# Design review: a nanobody against a 3-keto-disaccharide hydrolase domain

The target is a 3-keto-disaccharide hydrolase domain-containing protein from Acidobacteriota.

Target sequence: MYKIAIALLLTLPFGFAADEAGFTPLFDGKTLNGWKLVGGHGPGYVVQEGKIVCPADGGGNLFTEKEFGNFAFRFEFKLTPGANNGIGIRAPYEGDAAYQGMEIQILDDGDKVYQGKIRPEQYHGSVYDVIPARTGYRKPVGEWNEEEIVADGRRIKVTLNGVIILDADLSIVKEPQVLAHHPGLARTAGHIGFLGHGSLVEFRNIRVKPLP

Starting nanobody, numbered sequentially along the chain: QVQLVESGGGLVQAGGSLRLSCAASGSDFSSLAMGWYRQAPGKQRELVAAIGNMGDTNYADSVKGRFTISRGNAKNTVYLQMNSLSVEDTAVYYCAAGYTHRPEYLRKTEYVDYWGQGTQVTVSS

Predicted starting complex, target first:
């Protein structure tokens, strides 16, 4: 009777329940337990009101302690004007994660600071400097975005606010200079992390589903 | 291979200005973070300014507000505008480049893939 009453009272959207099957939280809402700060300065990352916050005067790379093979990773993020961060995937702790692993770009790419200055593979959601994402699907600065990153063998899929903005097979990357500069494209496992770039960026509702 | 050639050094009176240039040869300029190091006599080499391939910048505290780094990708050149110079700015200035998208990583010399030969800046009182 108690469980039936809760289910009846909450009338949760069907999509949320189905979408969360197999996902477990990576952030407890209160602590950075399970995370390691690499190359931090200032306050590093802080926890505020159920959020992981990269402060403008802090940052570094905040990685999961656990390594992941194939996965689906879900999070929400909120940008400030011109803000830059990134999601390291299949990354080691040391080195530039965009090259030694991969970086899925987190960027206010519509800001005039970037106009005429960045390439398509540097826009939000791209595999940084490797594969461009579709643009135009971020919420405005100050609003929360929802994103999913799937890494499944050689497939990388990024869904932003319900729109698939990148769905690529890493095997399409053939250019020898790109491959030489991005040894991380060959990795099959590593850490997931937030890659600070001196901007205030907030993250919440961070969870992962391992894939076989 | 990338080669870096500095120019614009010289003698200047305190309070004056200089503009350093670093021309990069090679096809990889747009993929490089670029920076300026300096080494004063008897001191360790230190990064004074860096600029990433997306145009983001990082400065040493001692030069903030006085020095400005910029890059001209069409000319494969990085610049350092140095204003309000003092005797403490006297040093050999080195252009540096590395394959990293984070200009602050150039503070670690293991991220510097290419060095210039250096150009002398001397500030007289």
């Amino acid at each position: 009777m108690y469980k039936i009453a809760i289910a009846l009272l909450l009338t949760l959207p069907f999509g949320f329940a189905a979408d969360e099957a197999g996902f477990t939280p990576l952030f407890d809402g209160k602590t950075l337990n399970g995370w390691k700060l690499v190359g931090g300065h200032g306050p590093g990352y802080v926890v505020q009101e159920g959020k992981i916050v990269c402060p403008a005067d802090g940052g570094g790379n905040l990685f999961t302690e656990k390594e992941f093979g194939n996965f689906a990773f879900r999070f929400e993020f909120k940008l400030t004007p011109g803000a830059n961060n990134g999601i390291g995937i299949r990354a080691p702790y040391e080195g530039d994660a965009a090259y030694q692993g991969m970086e899925i770009q987190i960027l206010d790419d519509g800001d005039k600071v970037y106009q005429g200055k960045i390439r398509p593979e540097q826009y939000h959601g791209s595999v940084y400097d490797v594969i461009p994402a579709r643009t135009g699907y971020r919420k405005p600065v100050g609003e929360w975005n929802e994103e999913e990153i799937v890494a499944d063998g050689r497939r990388i899929k990024v869904t932003l606010n319900g729109v698939i903005i990148l769905d690529a097979d890493l095997s399409i990357v053939k250019e020898p200079q790109v491959l030489a500069h991005h040894p991380g494209l060959a990795r099959t496992a590593g850490h997931i992390g937030f890659l600070g770039h001196g901007s205030l960026v907030e993250f919440r509702n961070i969870r992962v589903k391992p894939l076989p | 291979q990338v080669q870096l050639v500095e120019s614009g050094g010289g003698l200047v009176q305190a309070g004056g200005s200089l503009r350093l240039s670093c021309a990069a040869s090679g096809s990889d300029f747009s993929s490089l973070a670029m920076g300026w190091y300096r080494q004063a006599p008897g001191k360790q080499r230190e990064l004074v300014a860096a600029i990433g391939n997306m145009g983001d910048t990082n400065y040493a505290d001692s030069v903030k507000g006085r020095f400005t780094i910029s890059r001209g990708n069409a000319k494969n050149t990085v610049y350092l505008q140095m204003n309000s110079l003092s005797v403490e700015d006297t040093a050999v200035y080195y252009c540096a480049a590395g394959y990293t998208h984070r200009p602050e990583y150039l503070r670690k010399t293991e991220y510097v893939d290419y060095w210039g030969q250096g150009t002398q800046v001397t500030v007289s009182s």

All structures and outcomes here are computational predictions of the binding interface, not measurements.

## 1. N53F

N53F, in the binder's CDR2, is predicted to destabilize the complex relative to the starting sequence, which remains the working design. Asn53 hydrogen-bonds to target Tyr128, a bond that a phenylalanine side chain cannot make. The mutant cannot be placed reliably on the target, so lost polarity and added bulk are only possible causes.

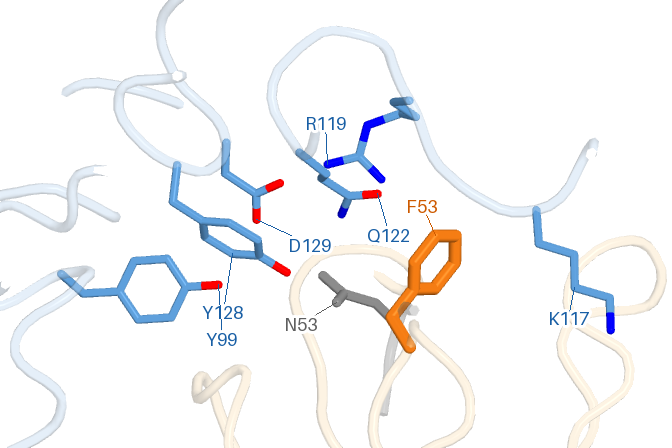
N53F, with the old side chain in gray, the new one in orange, and target residues including Arg119, Gln122 and Tyr128 in blue. In every panel, a dashed line is a polar contact in that particular model; the text goes by what most predictions agree on, which may be fewer bonds.

## 2. H101W

In CDR3, H101W is predicted to be strongly deleterious and is not kept. His101 hydrogen-bonds to target Asp96, Glu103 and His197 and lies against target Ala98 and Tyr128. The calculation finds no dependable arrangement for the tryptophan candidate. A reasonable inference is that the broad, rigid indole fits poorly among these polar groups.

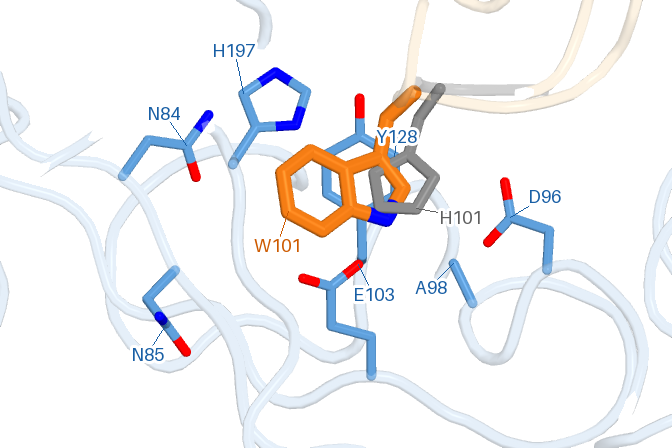
H101W with target Asp96, Glu103, Tyr128 and His197.

## 3. R102G

The CDR3 mutation R102G is predicted to be neutral, and the working design keeps arginine. Arg102 hydrogen-bonds to target Asn61 and the backbone of Gly196, and rests against His197. Glycine only grazes target Asp96 and His197, and binder His101 loses a hydrogen bond to Asp96. The contacts do not explain why these losses cost so little.

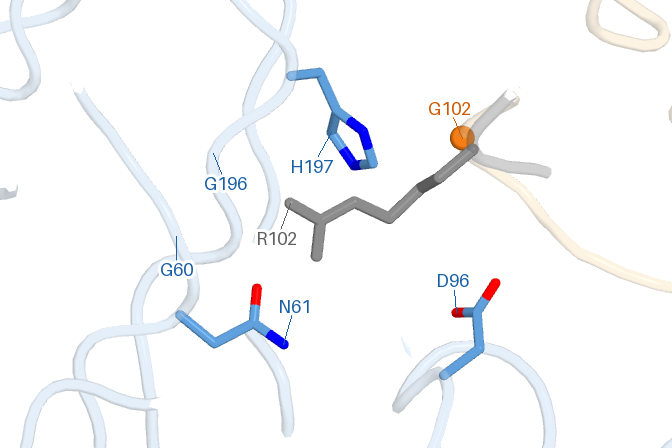
R102G with target Asn61, Asp96, Gly196 and His197.

## 4. Y99T

Y99T, also in CDR3, leaves predicted binding about the same and is not carried forward. The binder's tyrosine leans on His181 in a target helix, whereas threonine makes only glancing contact with the target's own Tyr99.

Nearby contacts rearrange. Target His197 trades its contacts with binder His101 for a hydrogen bond to binder Asp56. Binder Arg102 loses its bond to target Asn61 but gains a salt bridge with Glu103 and a hydrogen bond to the Leu195 backbone. These changes may roughly cancel.

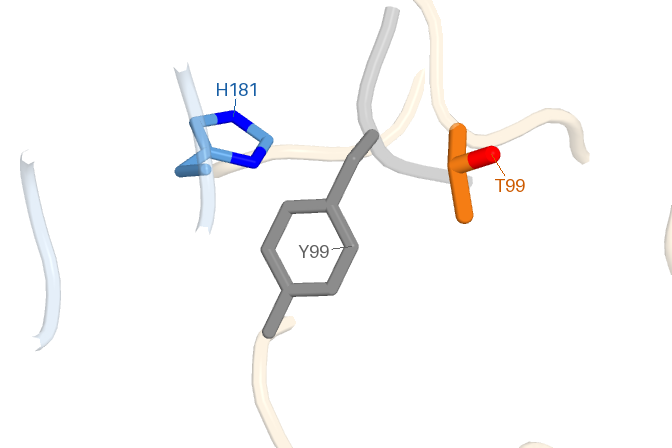
Y99T beside target His181.

## 5. T100K

The calculation disfavors T100K in CDR3, so threonine stays. Thr100 hydrogen-bonds to Asp96 in a target loop. Lysine could in principle pair with that acid, but the candidate yields no trustworthy binding geometry. The short reach of a hydroxyl may suit this spot better than a long, charged side chain.

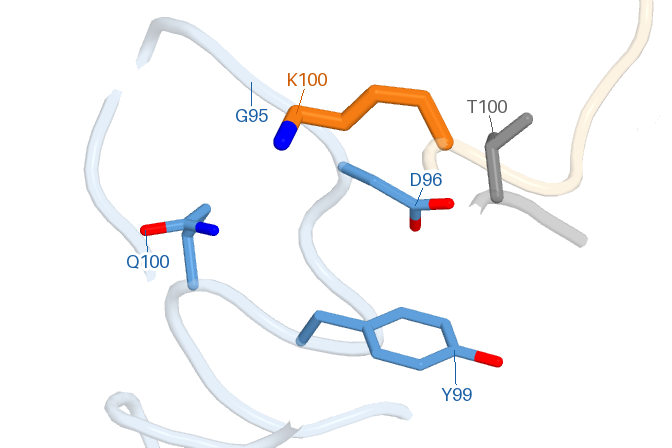
T100K with target Gly95, Asp96, Tyr99 and Gln100.

## 6. S27R

S27R, in CDR1, is predicted to weaken binding and is set aside. Ser27 only brushes Gln177 in a target helix, so there is little direct contact to lose. With the mutant's placement uncertain, the contacts offer no explanation for the penalty.

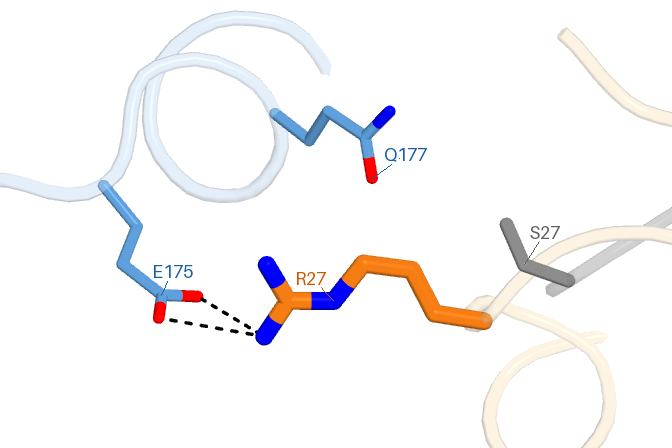
S27R near target Glu175 and Gln177.

## 7. S31R

S31R, in CDR1, is predicted to strengthen binding greatly and enters the working design. Ser31 makes only marginal contact with target Tyr99. Arginine forms salt bridges with target Glu121 and Asp129 and hydrogen-bonds to the Asp129 backbone.

Its length and broad, positively charged guanidinium group appear well matched to these acidic loop residues. It also comes close to the like charge of target Arg119, but the new attractions seem to outweigh any repulsion.

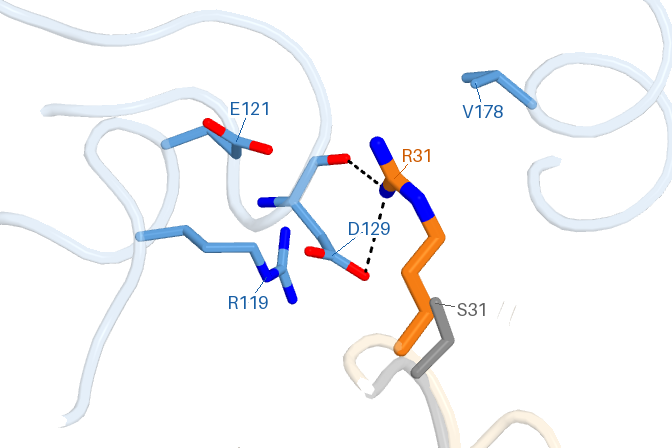
S31R with target Arg119, Glu121 and Asp129.

## 8. H101K

With Arg31 in place, the CDR3 mutation H101K is predicted to be beneficial and is carried forward. Histidine's side chain hydrogen-bonds to target Asp96, Glu103 and His197. Lysine instead engages residues on the target's strands, forming a salt bridge with Glu103 and hydrogen bonds to Asn84, Gln105 and the Asn85 backbone. It retains the backbone hydrogen bond to Asp96 and the contact with target Tyr128.

Elsewhere, binder Asp56 gains a hydrogen bond to target His197, and binder Arg102 exchanges its bond to target Asn61 for a salt bridge with Glu103 and a bond to the Leu195 backbone. Taken with the tryptophan result, this suggests a site that prefers a slender, flexible side chain with a positive tip.

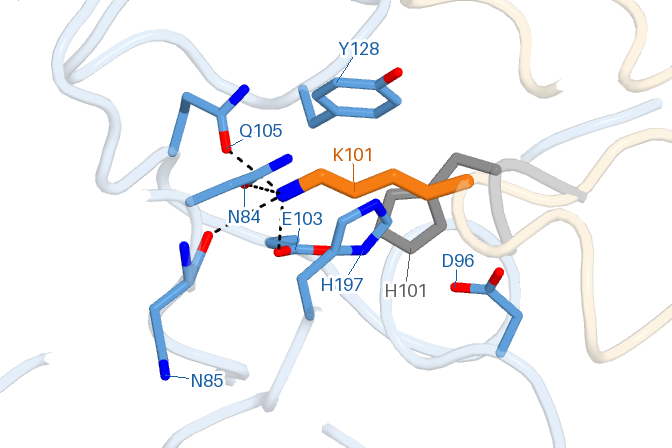
H101K with target Asn84, Asn85, Asp96, Glu103 and Gln105.

## 9. N53D

N53D in CDR2 brings a predicted gain and joins S31R + H101K in the working design. By this stage, Asn53 hydrogen-bonds to target Gln122 as well as Tyr128. Aspartate keeps those side-chain bonds, gives up a backbone bond to Gln122, and adds a salt bridge with target Arg119.

That pairing probably more than pays for the nearby negative charge of target Asp129. Unlike phenylalanine, aspartate preserves the size and polarity of asparagine, which may account for their opposite outcomes.

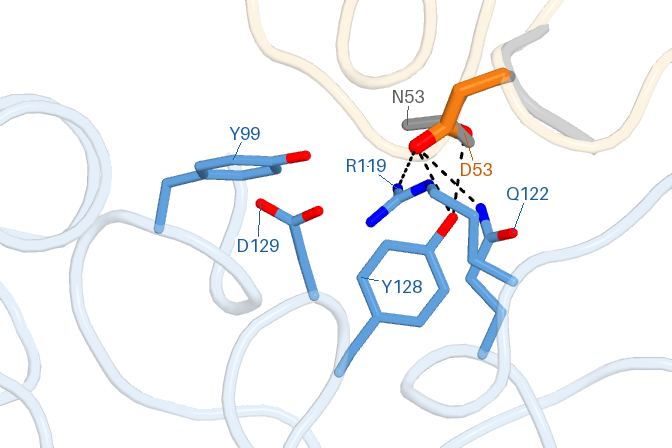
N53D with target Arg119, Gln122, Tyr128 and Asp129.

## 10. M54F

M54F in CDR2 brings a predicted loss, and methionine is retained. Met54 nestles into a hydrophobic patch formed by target Leu107, Tyr114, Ile118 and Tyr128. Phenylalanine touches all of these plus Gln122, and binder Asp53 is no longer close to the like charge of target Asp129.

Nothing in those contacts accounts for the loss. One possibility is that a rigid ring follows the shape of the patch less well than an aliphatic chain.

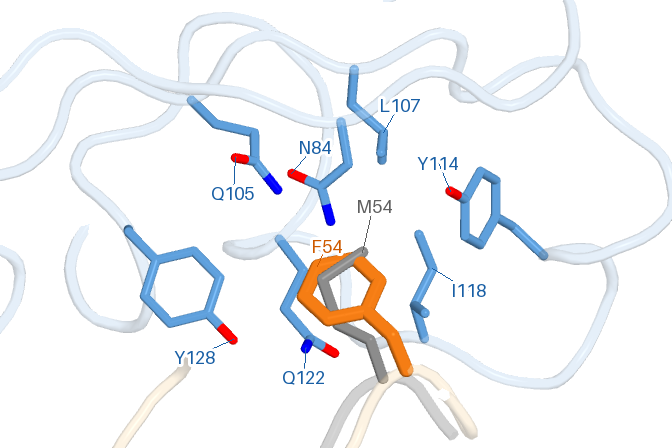
M54F with target Leu107, Tyr114, Ile118, Gln122 and Tyr128.

## 11. Y105R

The CDR3 mutation Y105R is predicted to destabilize the complex and is dropped. Tyr105 hydrogen-bonds to target Asn61 and lies against Asp96. Arginine stays against Asp96 and forms a salt bridge with it, but loses the Asn61 bond.

Binder Arg102 takes up Asn61 instead, losing its salt bridge with target Glu103 and its contacts with Leu195. The new charge pair apparently does not replace what tyrosine provides, directly or through its neighbors.

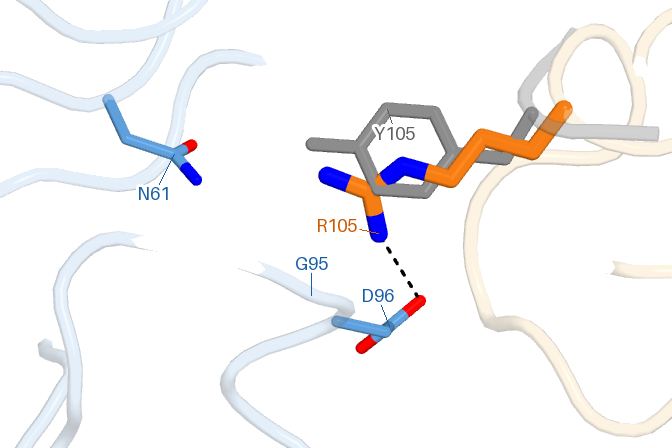
Y105R with target Asn61, Gly95 and Asp96.

## 12. M54H

Back in CDR2, M54H is strongly disfavored by the calculation, leaving the working design unchanged. Histidine keeps methionine's contacts with target Tyr114 and Ile118 and adds Gln122. It no longer reaches Leu107, and it hydrogen-bonds to Tyr128 where methionine offers nonpolar contact. The likely cost is placing a polar ring in a hydrophobic patch, where the new bond may not repay the loss of surrounding water.

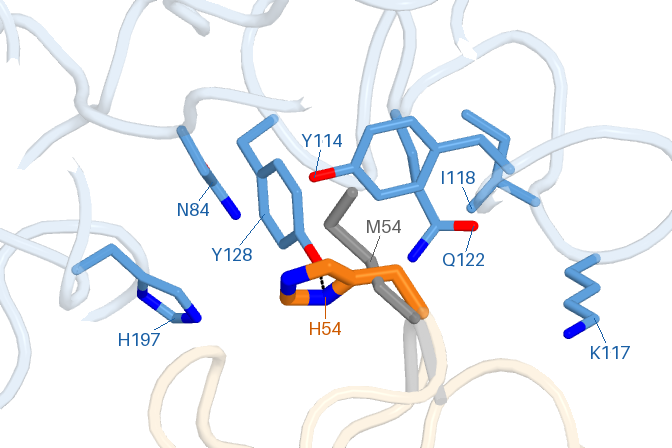
M54H with target Tyr114, Ile118, Gln122 and Tyr128.

## 13. Y99V

Y99V in CDR3 is predicted to be deleterious and is not adopted. In the working design, binder Tyr99 now sits against both target Tyr99 and His181 and hydrogen-bonds to the histidine. Valine touches both but cannot make that bond. Binder Lys101 also loses its bonds to target Asn84 and the Asn85 backbone, and binder Arg102 loses its salt bridge with target Glu103.

The neutral threonine result comes from the starting background, where tyrosine has no hydrogen bond to His181. There may simply be more to lose at this position now.

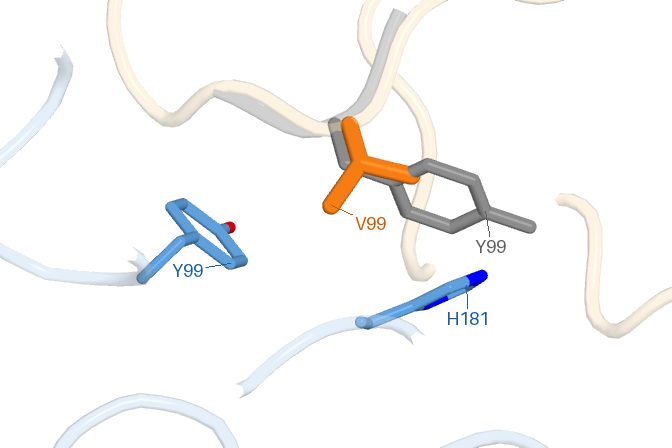
Y99V beside target Tyr99 and His181.

## 14. R31S

R31S, which restores the starting CDR1 residue, is predicted to weaken binding, so arginine stays. Serine manages a hydrogen bond to target Asp129, but the salt bridges with Glu121 and Asp129 disappear. This supports the inference that charge and reach matter at binder position 31, even with Asp53 and Lys101 present.

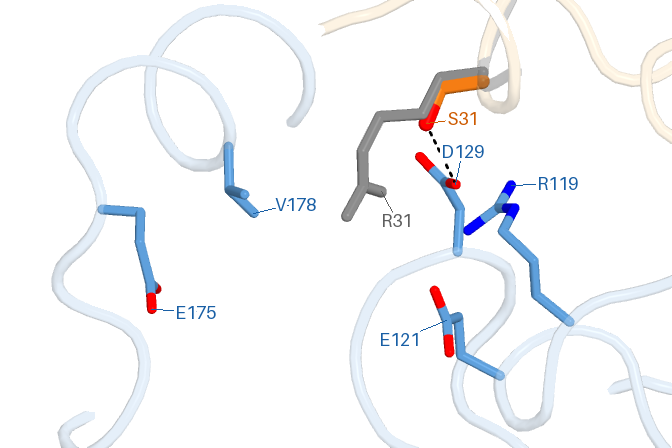
R31S with target Arg119, Glu121 and Asp129.

## 15. S30N

The calculation is essentially indifferent to S30N in CDR1, and serine is kept. Both residues only skim target Arg119 in this background. The slightly larger amide finds no new partner, which is consistent with the unchanged outcome.

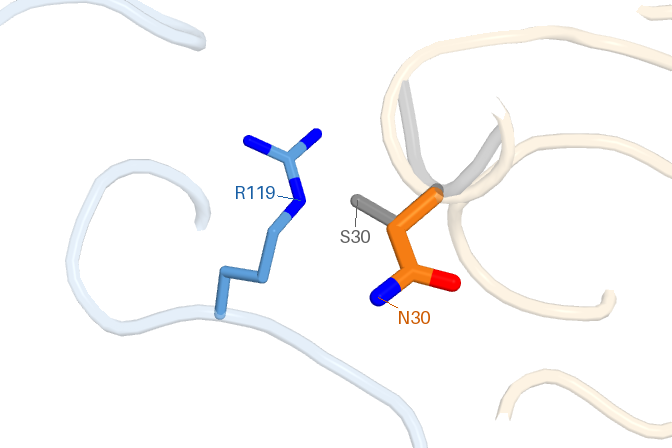
S30N beside target Arg119.

## 16. D28S

D28S, also in CDR1, is predicted to be neutral and is not carried forward. Asp28 lightly contacts the target's helical residues Gln177 and His181, while serine forms a hydrogen bond to Gln177. Such a bond may be worth little if water can satisfy the same groups equally well.

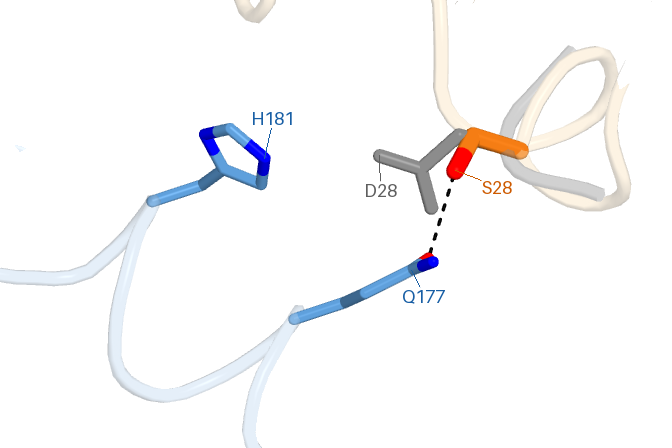
D28S with target Gln177 and His181.

## 17. M54L

Predicted binding is little changed by M54L in CDR2, and the working design keeps methionine. Leucine preserves the contacts with target Tyr114, Ile118 and Tyr128 and exchanges Leu107 for Gln122. Alongside phenylalanine and histidine, it points to a preference for nonpolar side chains without a ring.

Binder Asp53 gains a backbone hydrogen bond to target Gln122, and binder Arg102 switches from target Glu103 and Leu195 to Asn61. The same switch accompanies Y105R, so it may not be what makes that candidate unfavorable.

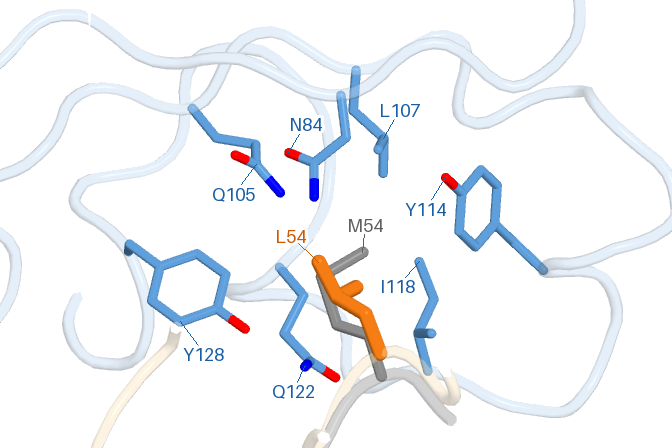
M54L with target Leu107, Tyr114, Ile118, Gln122 and Tyr128.

## 18. Y99P

In CDR3, Y99P is disfavored by the calculation, and tyrosine remains. Like valine, proline contacts target Tyr99 and His181 but lacks the hydrogen bond to His181. Binder Arg102 again trades target Glu103 and Leu195 for Asn61. The missing hydroxyl is a plausible cause shared with valine, and proline may also constrain the loop's backbone.

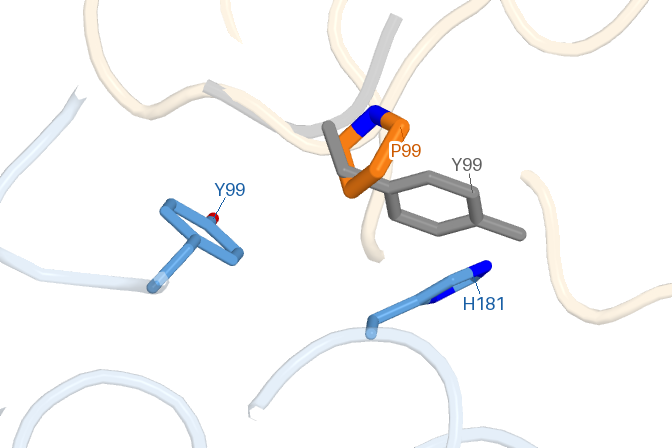
Y99P beside target Tyr99 and His181.

## The resulting design

The best design overall is S31R + N53D + H101K. It is predicted to bind far more strongly than the starting nanobody, and its interface is modelled with confidence.

Final sequence: QVQLVESGGGLVQAGGSLRLSCAASGSDFSRLAMGWYRQAPGKQRELVAAIGDMGDTNYADSVKGRFTISRGNAKNTVYLQMNSLSVEDTAVYYCAAGYTKRPEYLRKTEYVDYWGQGTQVTVSS

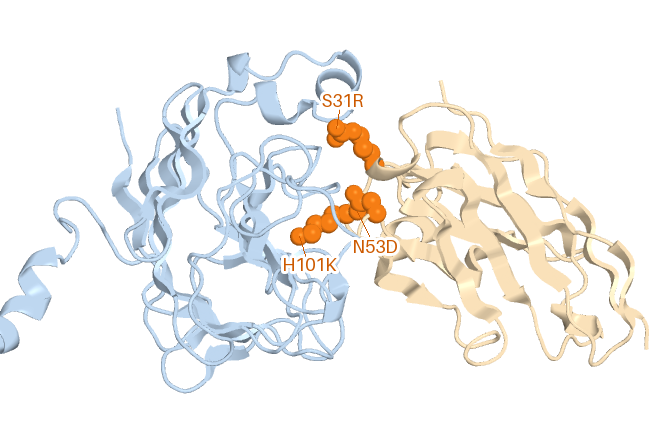
The whole final complex, with the target in pale blue, the binder in pale orange, and the side chains of S31R + N53D + H101K as orange spheres.

## What this target wants from a binder

The predictions favor complementary charges at specific positions. Arginine at binder position 31 pairs with target Glu121 and Asp129. Aspartate at 53 pairs with target Arg119 while hydrogen-bonding to Gln122 and Tyr128. Lysine at 101 reaches target Glu103 and the polar groups around it. Alongside these charges, binder position 54 is best served by methionine or leucine against the hydrophobic patch around target Tyr114, Ile118 and Tyr128.

In CDR3, the calculation also favors keeping the hydroxyl-bearing Tyr99, Thr100 and Tyr105, which hydrogen-bond to target His181, Asp96 and Asn61, respectively. Binder Asp56 and Tyr111 contact target His197 and Gly95, but their importance is untested. Binder positions 28, 30 and 102 each tolerate the one substitution tried, although the result for 102 applies only to the starting background.

The predictions argue against bulky aromatic replacements at binder positions 53, 54 and 101, histidine at 54, and valine or proline at 99. They also discourage adding positive charge merely because a target acid is nearby: S27R, T100K and Y105R are all predicted losses. Charge appears to help where the side chain's length and shape also suit the site and its hydrogen-bonding partners.